# Minibinder substitutions against UPF0102 protein DCZ12_08750

The starting design was a helical minibinder of 78 residues, modelled against UPF0102 protein DCZ12_08750 from a Gammaproteobacteria bacterium.

Target sequence: MLKAKTTTIGKQAEKVALHYLTQQGLTLESQNFHSRWGEIDLIMRDHNATLIFVEVRSRKKSRYGNAASSVNITKQQKLIKTALVYLQKFKSPPNTRFDVIAIDHHTGDDLNAHIQWIQNAFESQG

Starting design: DEDRIDEIIVNILLDMFPDQSSEDRRSLRRMRRRVENEEELDKEDKEELMRILERAPSKHGRMFRLLLRLLKQSIKNQ

In silico complex, binder last:
């Protein structure tokens, strides 16, 4: 059996991201949604019913190689395809966007202390 | 794999965005029948699909830009 690459740190990062976004007023709609193309970590809704597809990233903090680094084009396309699978259940088009939660940490630091929320992360890359 | 994404795009346009012209909806329904019959959309179909997406209202611009990105990549991979 091929074991999933789920790690304790990865599961903790998703819990941290979910808690943070909930504190910002978002509501969880789905978690770990899978398609044949890939997986979306969190699917959230804001006050205006915008559907927000969230990629959670966690890594050791650095000056330039932080978790807020752009998601590569291949990964973006997989996330977009997976989001389209999710969207097929709707009869009316919701407003949508893709966000990144970047968690940069140092050894021994509280993960909550180093959260960056990058809204519309795929639009700024081109 | 890629032929399934074409079906998803056509279905989204037909089911979620009913305001296309009668001509555009007729083209989309033809494309849906092709993918339902396990036929691939040819280059001409994909170009027409891009033109339909480019006519979309700006209020749905983010969604349609994402769809255009996927479609353009599909053409490059052919």
């Amino acid at each position: 059996m091929l074991k999933a690459k789920t790690t304790t740190i990865g599961k903790q990062a998703e819990k941290v991201a979910l808690h943070y976004l909930t504190q910002q007023g978002l509501t969880l709609e789905s978690q770990n949604f899978h398609s044949r193309w890939g997986e979306i970590d969190l699917i959230m809704r804001d006050h205006n019913a915008t559907l927000i597809f969230v990629e959670v990233r966690s890594r050791k903090k650095s000056r330039y190689g932080n978790a807020a680094s752009s998601v590569n084009i291949t990964k973006q396309q997989k996330l977009i395809k997976t989001a389209l699978v999710y969207l097929q259940k709707f009869k009316s088009p919701p407003n949508t966007r893709f966000d990144v939660i970047a968690i940069d940490h140092h050894t021994g630091d509280d993960l909550n202390a180093h959260i960056q929320w990058i809204q519309n992360a795929f639009e700024s890359q081109g | 794999d890629e032929d399934r994404i074409d079906e998803i795009i056509v279905n989204i346009l037909l089911d979620m965005f009913p305001d296309q012209s009668s001509e555009d909806r007729r083209s989309l329904r033809r494309m849906r029948r092709r993918v339902e019959n396990e036929e691939e959309l040819d280059k001409e179909d994909k170009e027409e699909l891009m033109r339909i997406l480019e006519r979309a209202p700006s209020k749905h611009g983010r969604m349609f830009r994402l769809l255009l990105r996927l479609l353009k990549q599909s053409i490059k991979n052919q």

Binder helices 1 and 4 lay against a target helix running from Q76 to Q88. Binder I5, I8, I12, M63, L66, L67 and L70 made the nonpolar contacts, centered on target I80, L84 and L87. Around them, binder R62 and R65 formed salt bridges with target E123, M16 and F17 rested on target P93, and the N-terminus sat beside target R36 and W37.

All structures and effects on binding here were computed by a structure prediction model, so they are presumably reasonable guesses, not measurements. Each mutant was made from, and compared with, the best design so far, called the template. Substitutions are always in the binder.

## 1. I8R, R62W, M63F and L66I

I8 had packed on target L84 and Q88, M63 on L87, and L66 on I80 and F98. R62 had lain against target R97, hydrogen-bonded to N120 and the T96 backbone, and paired with E123. Predicted affinity for this mutant was severely compromised.

The model could not place it reliably. A charge beside target L84 and the loss of R62's polar bonds were both plausible causes, though neither was tested alone.

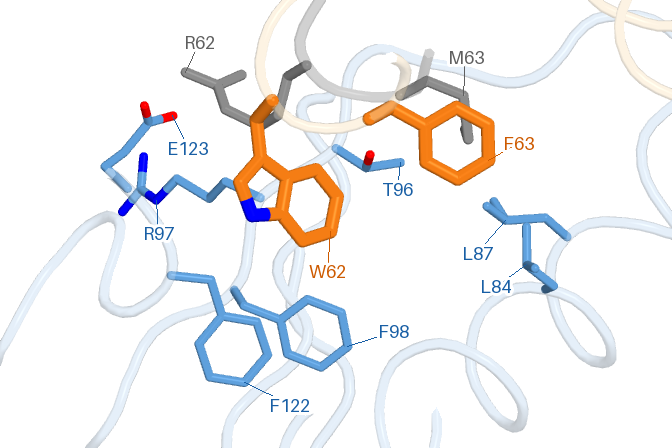
R62W and M63F near target L87, T96, R97 and E123, with old side chains gray, new ones orange and target residues blue. Each close-up shows one of several predicted models, with close polar atoms joined by dashes; a bond that most other predictions lack is treated as absent in the text.

## 2. M16H, R62M, L67E and R69H

M16 had rested on target P93 and L67 on L84. R62 had bonded to target T96, N120 and E123, and R69 to Q76. Toward the target, the combination was predicted to be highly unfavorable.

No dependable complex emerged. Glutamate is costly to bury against a leucine, and methionine cannot replace arginine's hydrogen bonds, so several changes may have contributed.

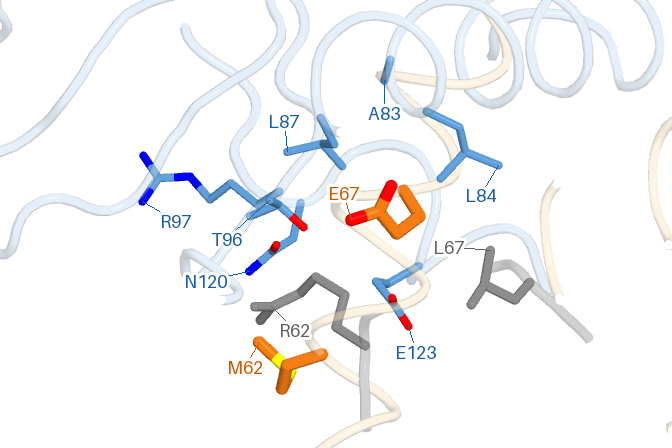
R62M and L67E, laid onto the earlier design's pose, near target L84, T96, N120 and E123.

## 3. R69G

R69, in helix 4, had hydrogen-bonded to target Q76. What R69G produced in the model was weaker binding.

The mutant's placement was uncertain. Glycine removed the side chain and tends to loosen helices, and either effect could have accounted for the decline.

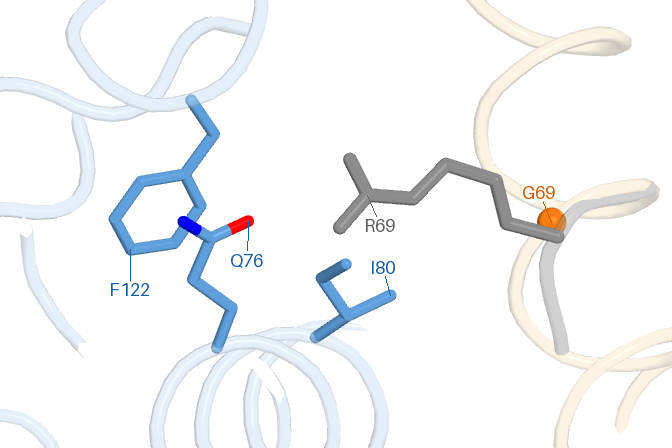
R69G, laid onto the earlier design's pose, near target Q76, I80 and F122.

## 4. R4Y, L66G and L67I

R4 had sat close to the like charge of target R36. L66 had packed on target I80 and F98, and L67 on L84. Predicted affinity following these substitutions turned out higher, and the mutant became the template.

Y4 packed on target R36 and W37, plausibly replacing repulsion with aromatic contact. G66 only grazed target I80, while I67 stayed on L84. Binder M63 gained target L84 and F98, perhaps using the room L66 had left; R62 added packing on N120, and L70 lost L84. No single substitution could be credited.

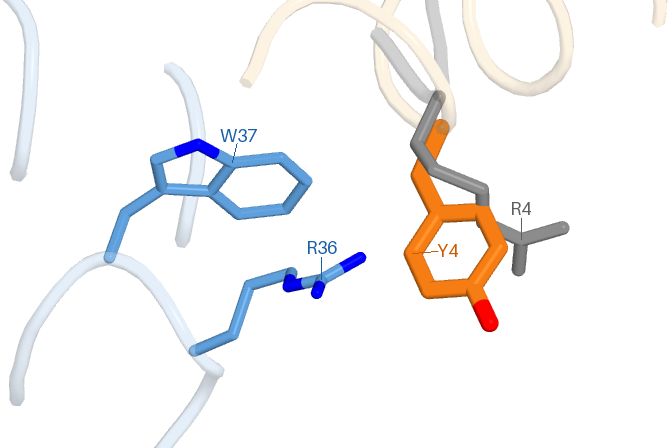
R4Y beside target R36 and W37.

## 5. D3E

D3, in helix 1, had made no lasting contact with the target. Applied to the template, D3E was predicted to be binding-neutral, and it was not kept.

E3 also stayed free, as might be expected for a swap that preserved charge. Binder M63 lost its packing on target L84 and F98, with no evident cost.

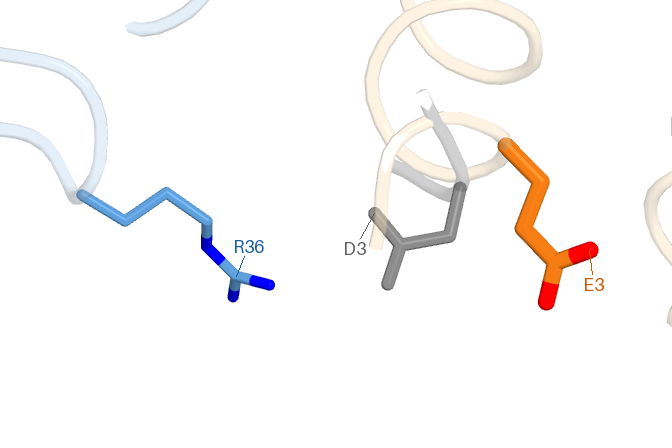
D3E with target R36.

## 6. G66Q and L70Q

G66 had only brushed target I80, whereas L70 had packed on Q77, I80 and K81. Predicted affinity for the pair was badly compromised.

The model found no convincing arrangement. Both substitutions put polar amides near target I80, which probably suited nonpolar neighbors better, but their effects could not be separated.

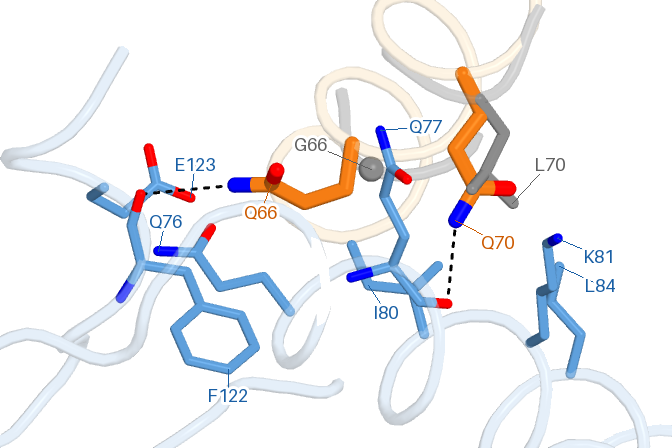
L70Q and G66Q near target Q77, I80, K81 and L84.

## 7. D15R

D15, in helix 1, had made only glancing contact with target K91. D15R was computed to be favorable for binding and was carried forward.

R15 hydrogen-bonded to the target Q88 backbone and packed on Q88, K91 and P93, while binder F17 and H60 came off P93. Arginine's reach and hydrogen-bond donors probably suited the end of the target helix, where backbone carbonyls tend to be exposed. That apparently mattered more than having a negative charge near target K91.

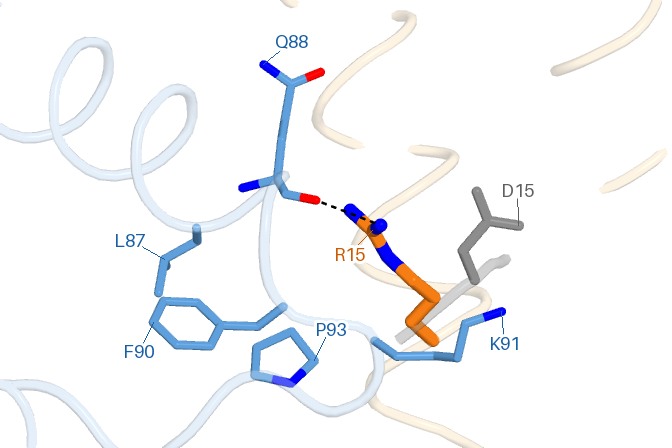
D15R beside target Q88, F90, K91 and P93.

## 8. R69Q

In this template, R69 had only skimmed target Q76, Q77, I80 and F122. What R69Q produced was essentially unaltered predicted binding, so arginine stayed.

Q69 packed on target I73. Together with the earlier glycine mutant, this suggested that the position benefited from a helix-compatible side chain but did not need a positive charge, although the templates differed.

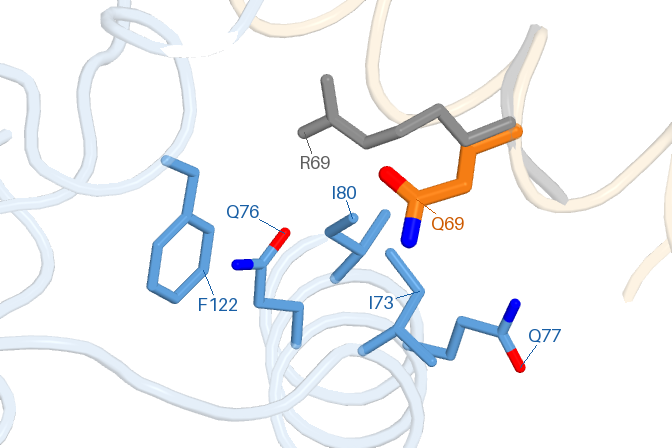
R69Q near target I73, Q76, Q77 and F122.

## 9. I5M and R62H

I5 had packed on target W37, K81 and L84. R62 had lain against target R97 and N120, hydrogen-bonding to the latter. Modelled affinity following the pair turned out higher, and both substitutions entered the template.

M5 kept the same partners. H62 packed on target R97, N120 and E123 and hydrogen-bonded to both N120 and E123. Binder R69 regained its bond to target Q76, and M63 lost contact with T96. A compact polar ring may have suited this site, but the methionine could also have contributed.

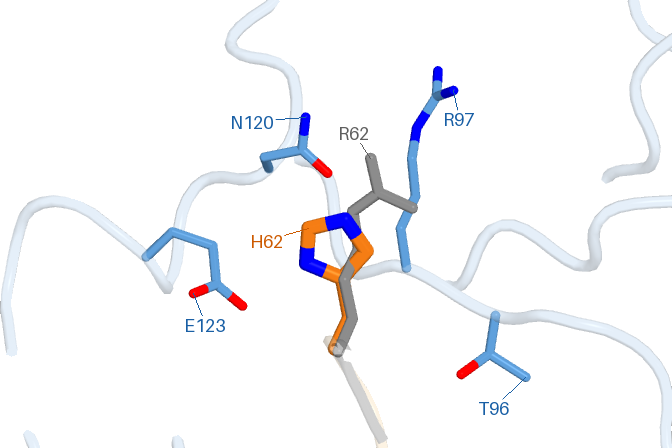
R62H among target T96, R97, N120 and E123.

## 10. M5I, R15E, K59T and R69W

M5 had packed on target W37, K81 and L84. R15 had bonded to the target Q88 and F90 backbone and packed on Q88, K91 and P93. K59 had formed a backbone hydrogen bond with target N95, and R69 a hydrogen bond with Q76. Applied to the template, the set strongly disfavored binding in the model.

I5 kept its partners, but E15 hardly reached target K91 and T59 hardly reached N95. W69 traded its bond for packing on target I73, Q76, Q77 and I80. Binder F17 returned to target P93, and H62 lost packing on N120. The missing hydrogen bonds were a likely cause, since glutamate, like the original aspartate, cannot normally donate to carbonyls.

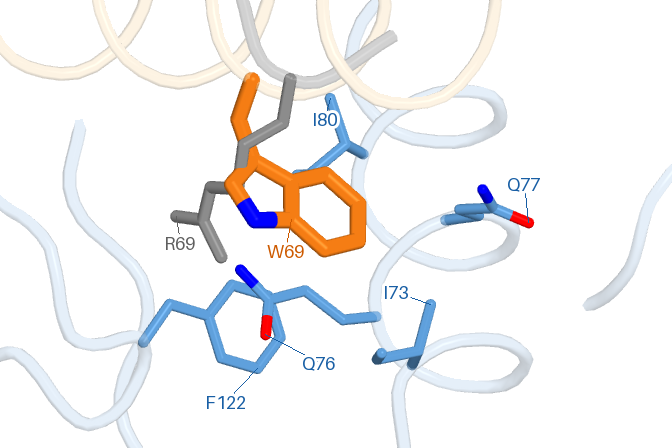
R69W near target I73, Q76, Q77 and I80.

## 11. I9N, H62Q, L70F and Q73A

I9 had lightly touched target L84, and binder Q73 had lightly touched Q77. H62 had bonded to target N120 and E123, and L70 had packed on Q77, I80 and K81. Expected affinity for this mutant was heavily compromised.

Its position on the target was unresolved. Asparagine near target L84, a bulkier residue at 70 or altered bonding at 62 could each have been responsible.

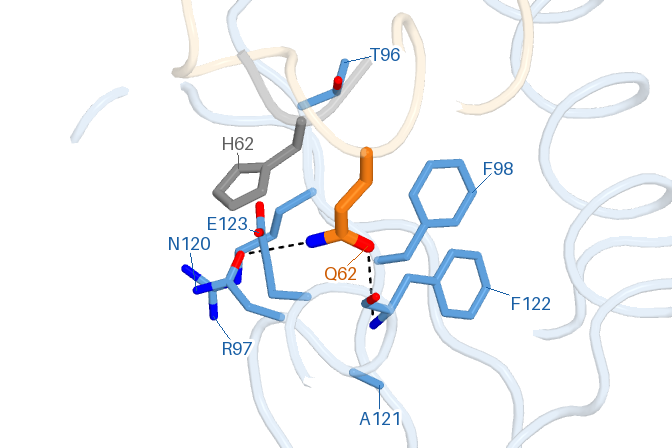
H62Q near target R97, N120 and E123.

## 12. H60F

H60, in the loop before helix 4, had hydrogen-bonded to target N95. H60F was predicted to be unfavorable for binding.

F60 made only slight contact with target P93 and N95. Binder R15 also lost its packing on P93, and R69 its bond to Q76. Phenylalanine lacks histidine's polar ring nitrogens, and it apparently found little packing to compensate.

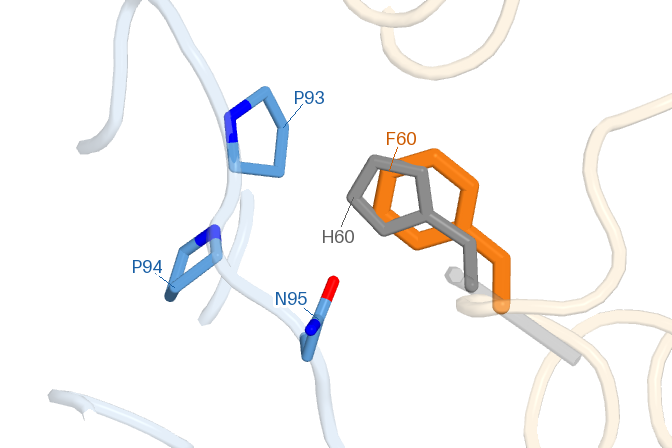
H60F beside target P93, P94 and N95.

## 13. D1W, I9V and Q73V

D1 had formed a salt bridge with target R36. I9 had just reached target L84, and binder Q73 had just reached Q77. What these substitutions produced was much weaker predicted binding.

W1 found no stable partner, and both valines remained marginal contacts. The lost salt bridge and valine's low helix propensity may both have mattered, but the contacts did not fully explain so large a drop.

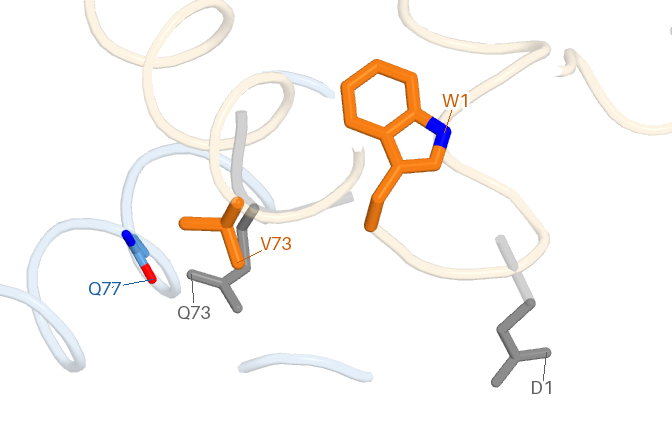
D1W and Q73V with target Q77, the old binder laid onto the new pose.

## 14. R32K, E36R, G61R and Q73A

Binder R32 and E36, in helix 2, and G61, in helix 4, had made no persistent target contact. Q73 had grazed target Q77. Computed affinity following the set turned out higher, and this mutant became the template.

The new residues engaged the target no more than the old ones. Instead, binder H60 gained hydrogen bonds involving the backbone at target P94 and N95, and R69 gained one to the F122 backbone. M5 lost packing on target L84, and R15 on Q88. The effect was probably indirect, perhaps because arginine and alanine steadied helix 4, but no substitution was isolated.

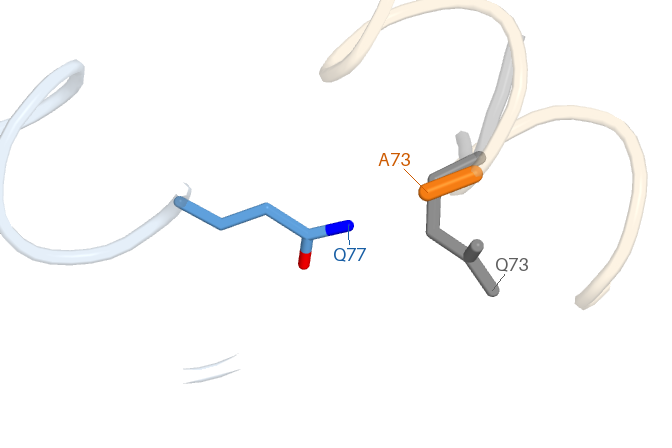
Q73A beside target Q77.

## 15. E44D

E44, in helix 3, had no regular partner on the target. Applied to the template, E44D was binding-neutral in the prediction and was not adopted.

D44 likewise made no contact. Shortening an acidic side chain away from the interface presumably changed little.

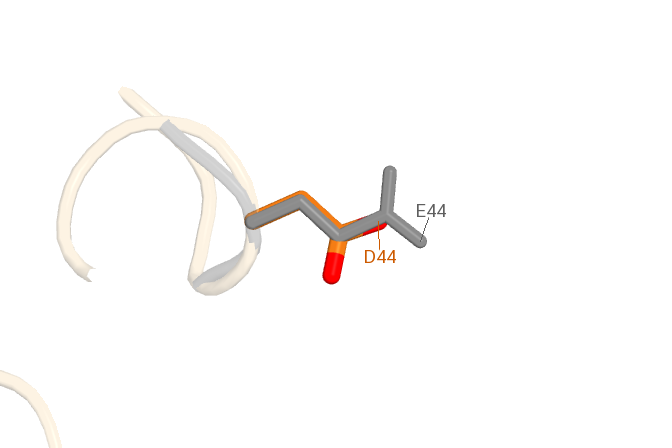
E44D, with no target residue close enough to be drawn.

## 16. Y4L and L70H

Y4 had packed on target R36 and W37, and L70 on Q77, I80 and K81. Predicted affinity for the pair was compromised.

L4 kept both partners, but H70 retained only target K81. Binder H60 lost its bonds to target P94 and N95, and H62 its bond to N120. New contacts from binder I8 to target W37, R61 to E123 and R65 to the F122 backbone did not make up the difference. Poorer packing at 70 was a plausible cause, though Y4L may have shared in it.

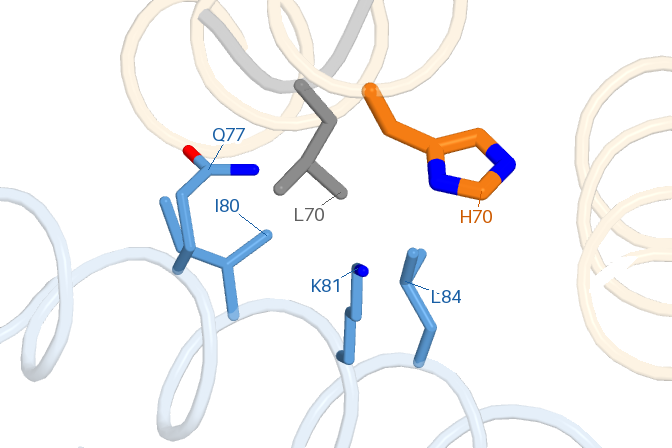
L70H near target Q77, I80, K81 and L84.

## 17. H62N

H62 had packed on target R97, N120 and E123 and hydrogen-bonded to the last two. H62N had no appreciable effect on modelled binding, and histidine stayed.

N62 kept target R97 and the bond to N120, and exchanged E123 for a bond to the T96 backbone. The site therefore seemed to accept more than one hydrogen-bonding pattern. The earlier glutamine mutant carried too many other changes to show whether a longer amide would also serve.

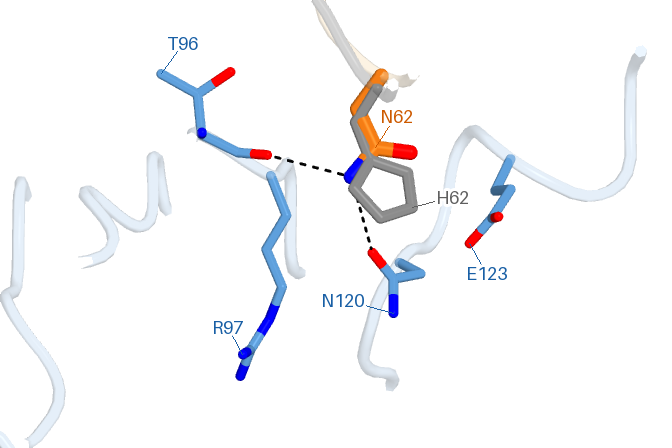
H62N among target T96, R97, N120 and E123.

## 18. I8S and L70M

I8 had packed on target L84 and Q88, and L70 on Q77, I80 and K81. What the pair produced was far weaker binding in the model.

S8 made only a backbone hydrogen bond with target Q88, and M70 packed only on K81. Binder H60 lost its bonds to target P94 and N95, and R69 its bond to Q76. Giving up packing on both target I80 and L84 probably loosened the whole interface.

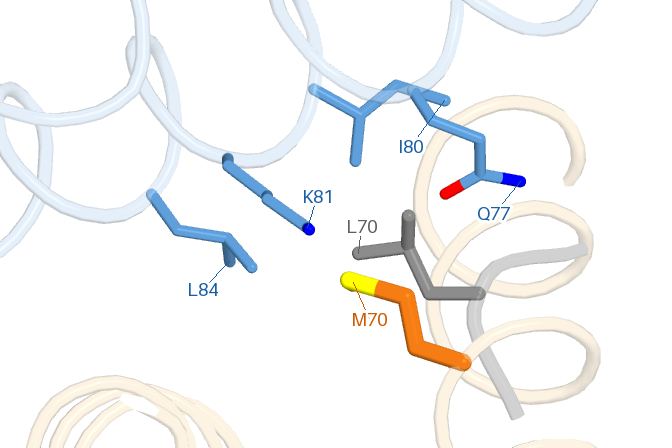
L70M near target Q77, I80, K81 and L84.

## The best design

The best design was mutant 14, whose complex was modelled with confidence and whose predicted binding was far better than the start's. It carried R4Y, I5M, D15R, R32K, E36R, G61R, R62H, L66G, L67I and Q73A.

Final sequence: DEDYMDEIIVNILLRMFPDQSSEDRRSLRRMKRRVRNEEELDKEDKEELMRILERAPSKHRHMFRGILRLLKASIKNQ

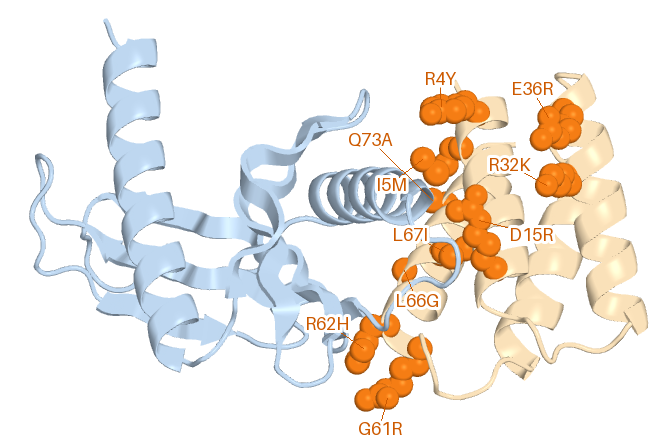
The whole final complex, with the target pale blue, the binder pale orange and side chains that differ from the start as orange spheres.

## What the target wanted from a binder

The predictions favored nonpolar cover over target I80, L84, L87 and F98, supplied by binder I8, I12, M63, I67 and L70. Every mutant that replaced I8 or L70 fared worse, although each also carried other changes. Near target R36 and W37, the favored arrangement was an acidic residue at binder position 1, an uncharged residue such as tyrosine at 4, and a hydrophobic one at 5.

Around that core, the predictions favored hydrogen bonds, often to the target backbone. Arginine at binder position 15 reached target Q88 and F90 while packing on K91 and P93, and histidine at 60 engaged P94 and N95. Histidine or asparagine served at 62, beside target N120, with binder R65 pairing with E123. Position 69 accepted arginine or glutamine, and the best design had only small residues at 66 and 73.

The clearest things to avoid, according to the predictions, were an acidic residue at 15, phenylalanine at 60 and glycine at 69. Evidence from combined substitutions also argued against polar or charged side chains in the nonpolar core.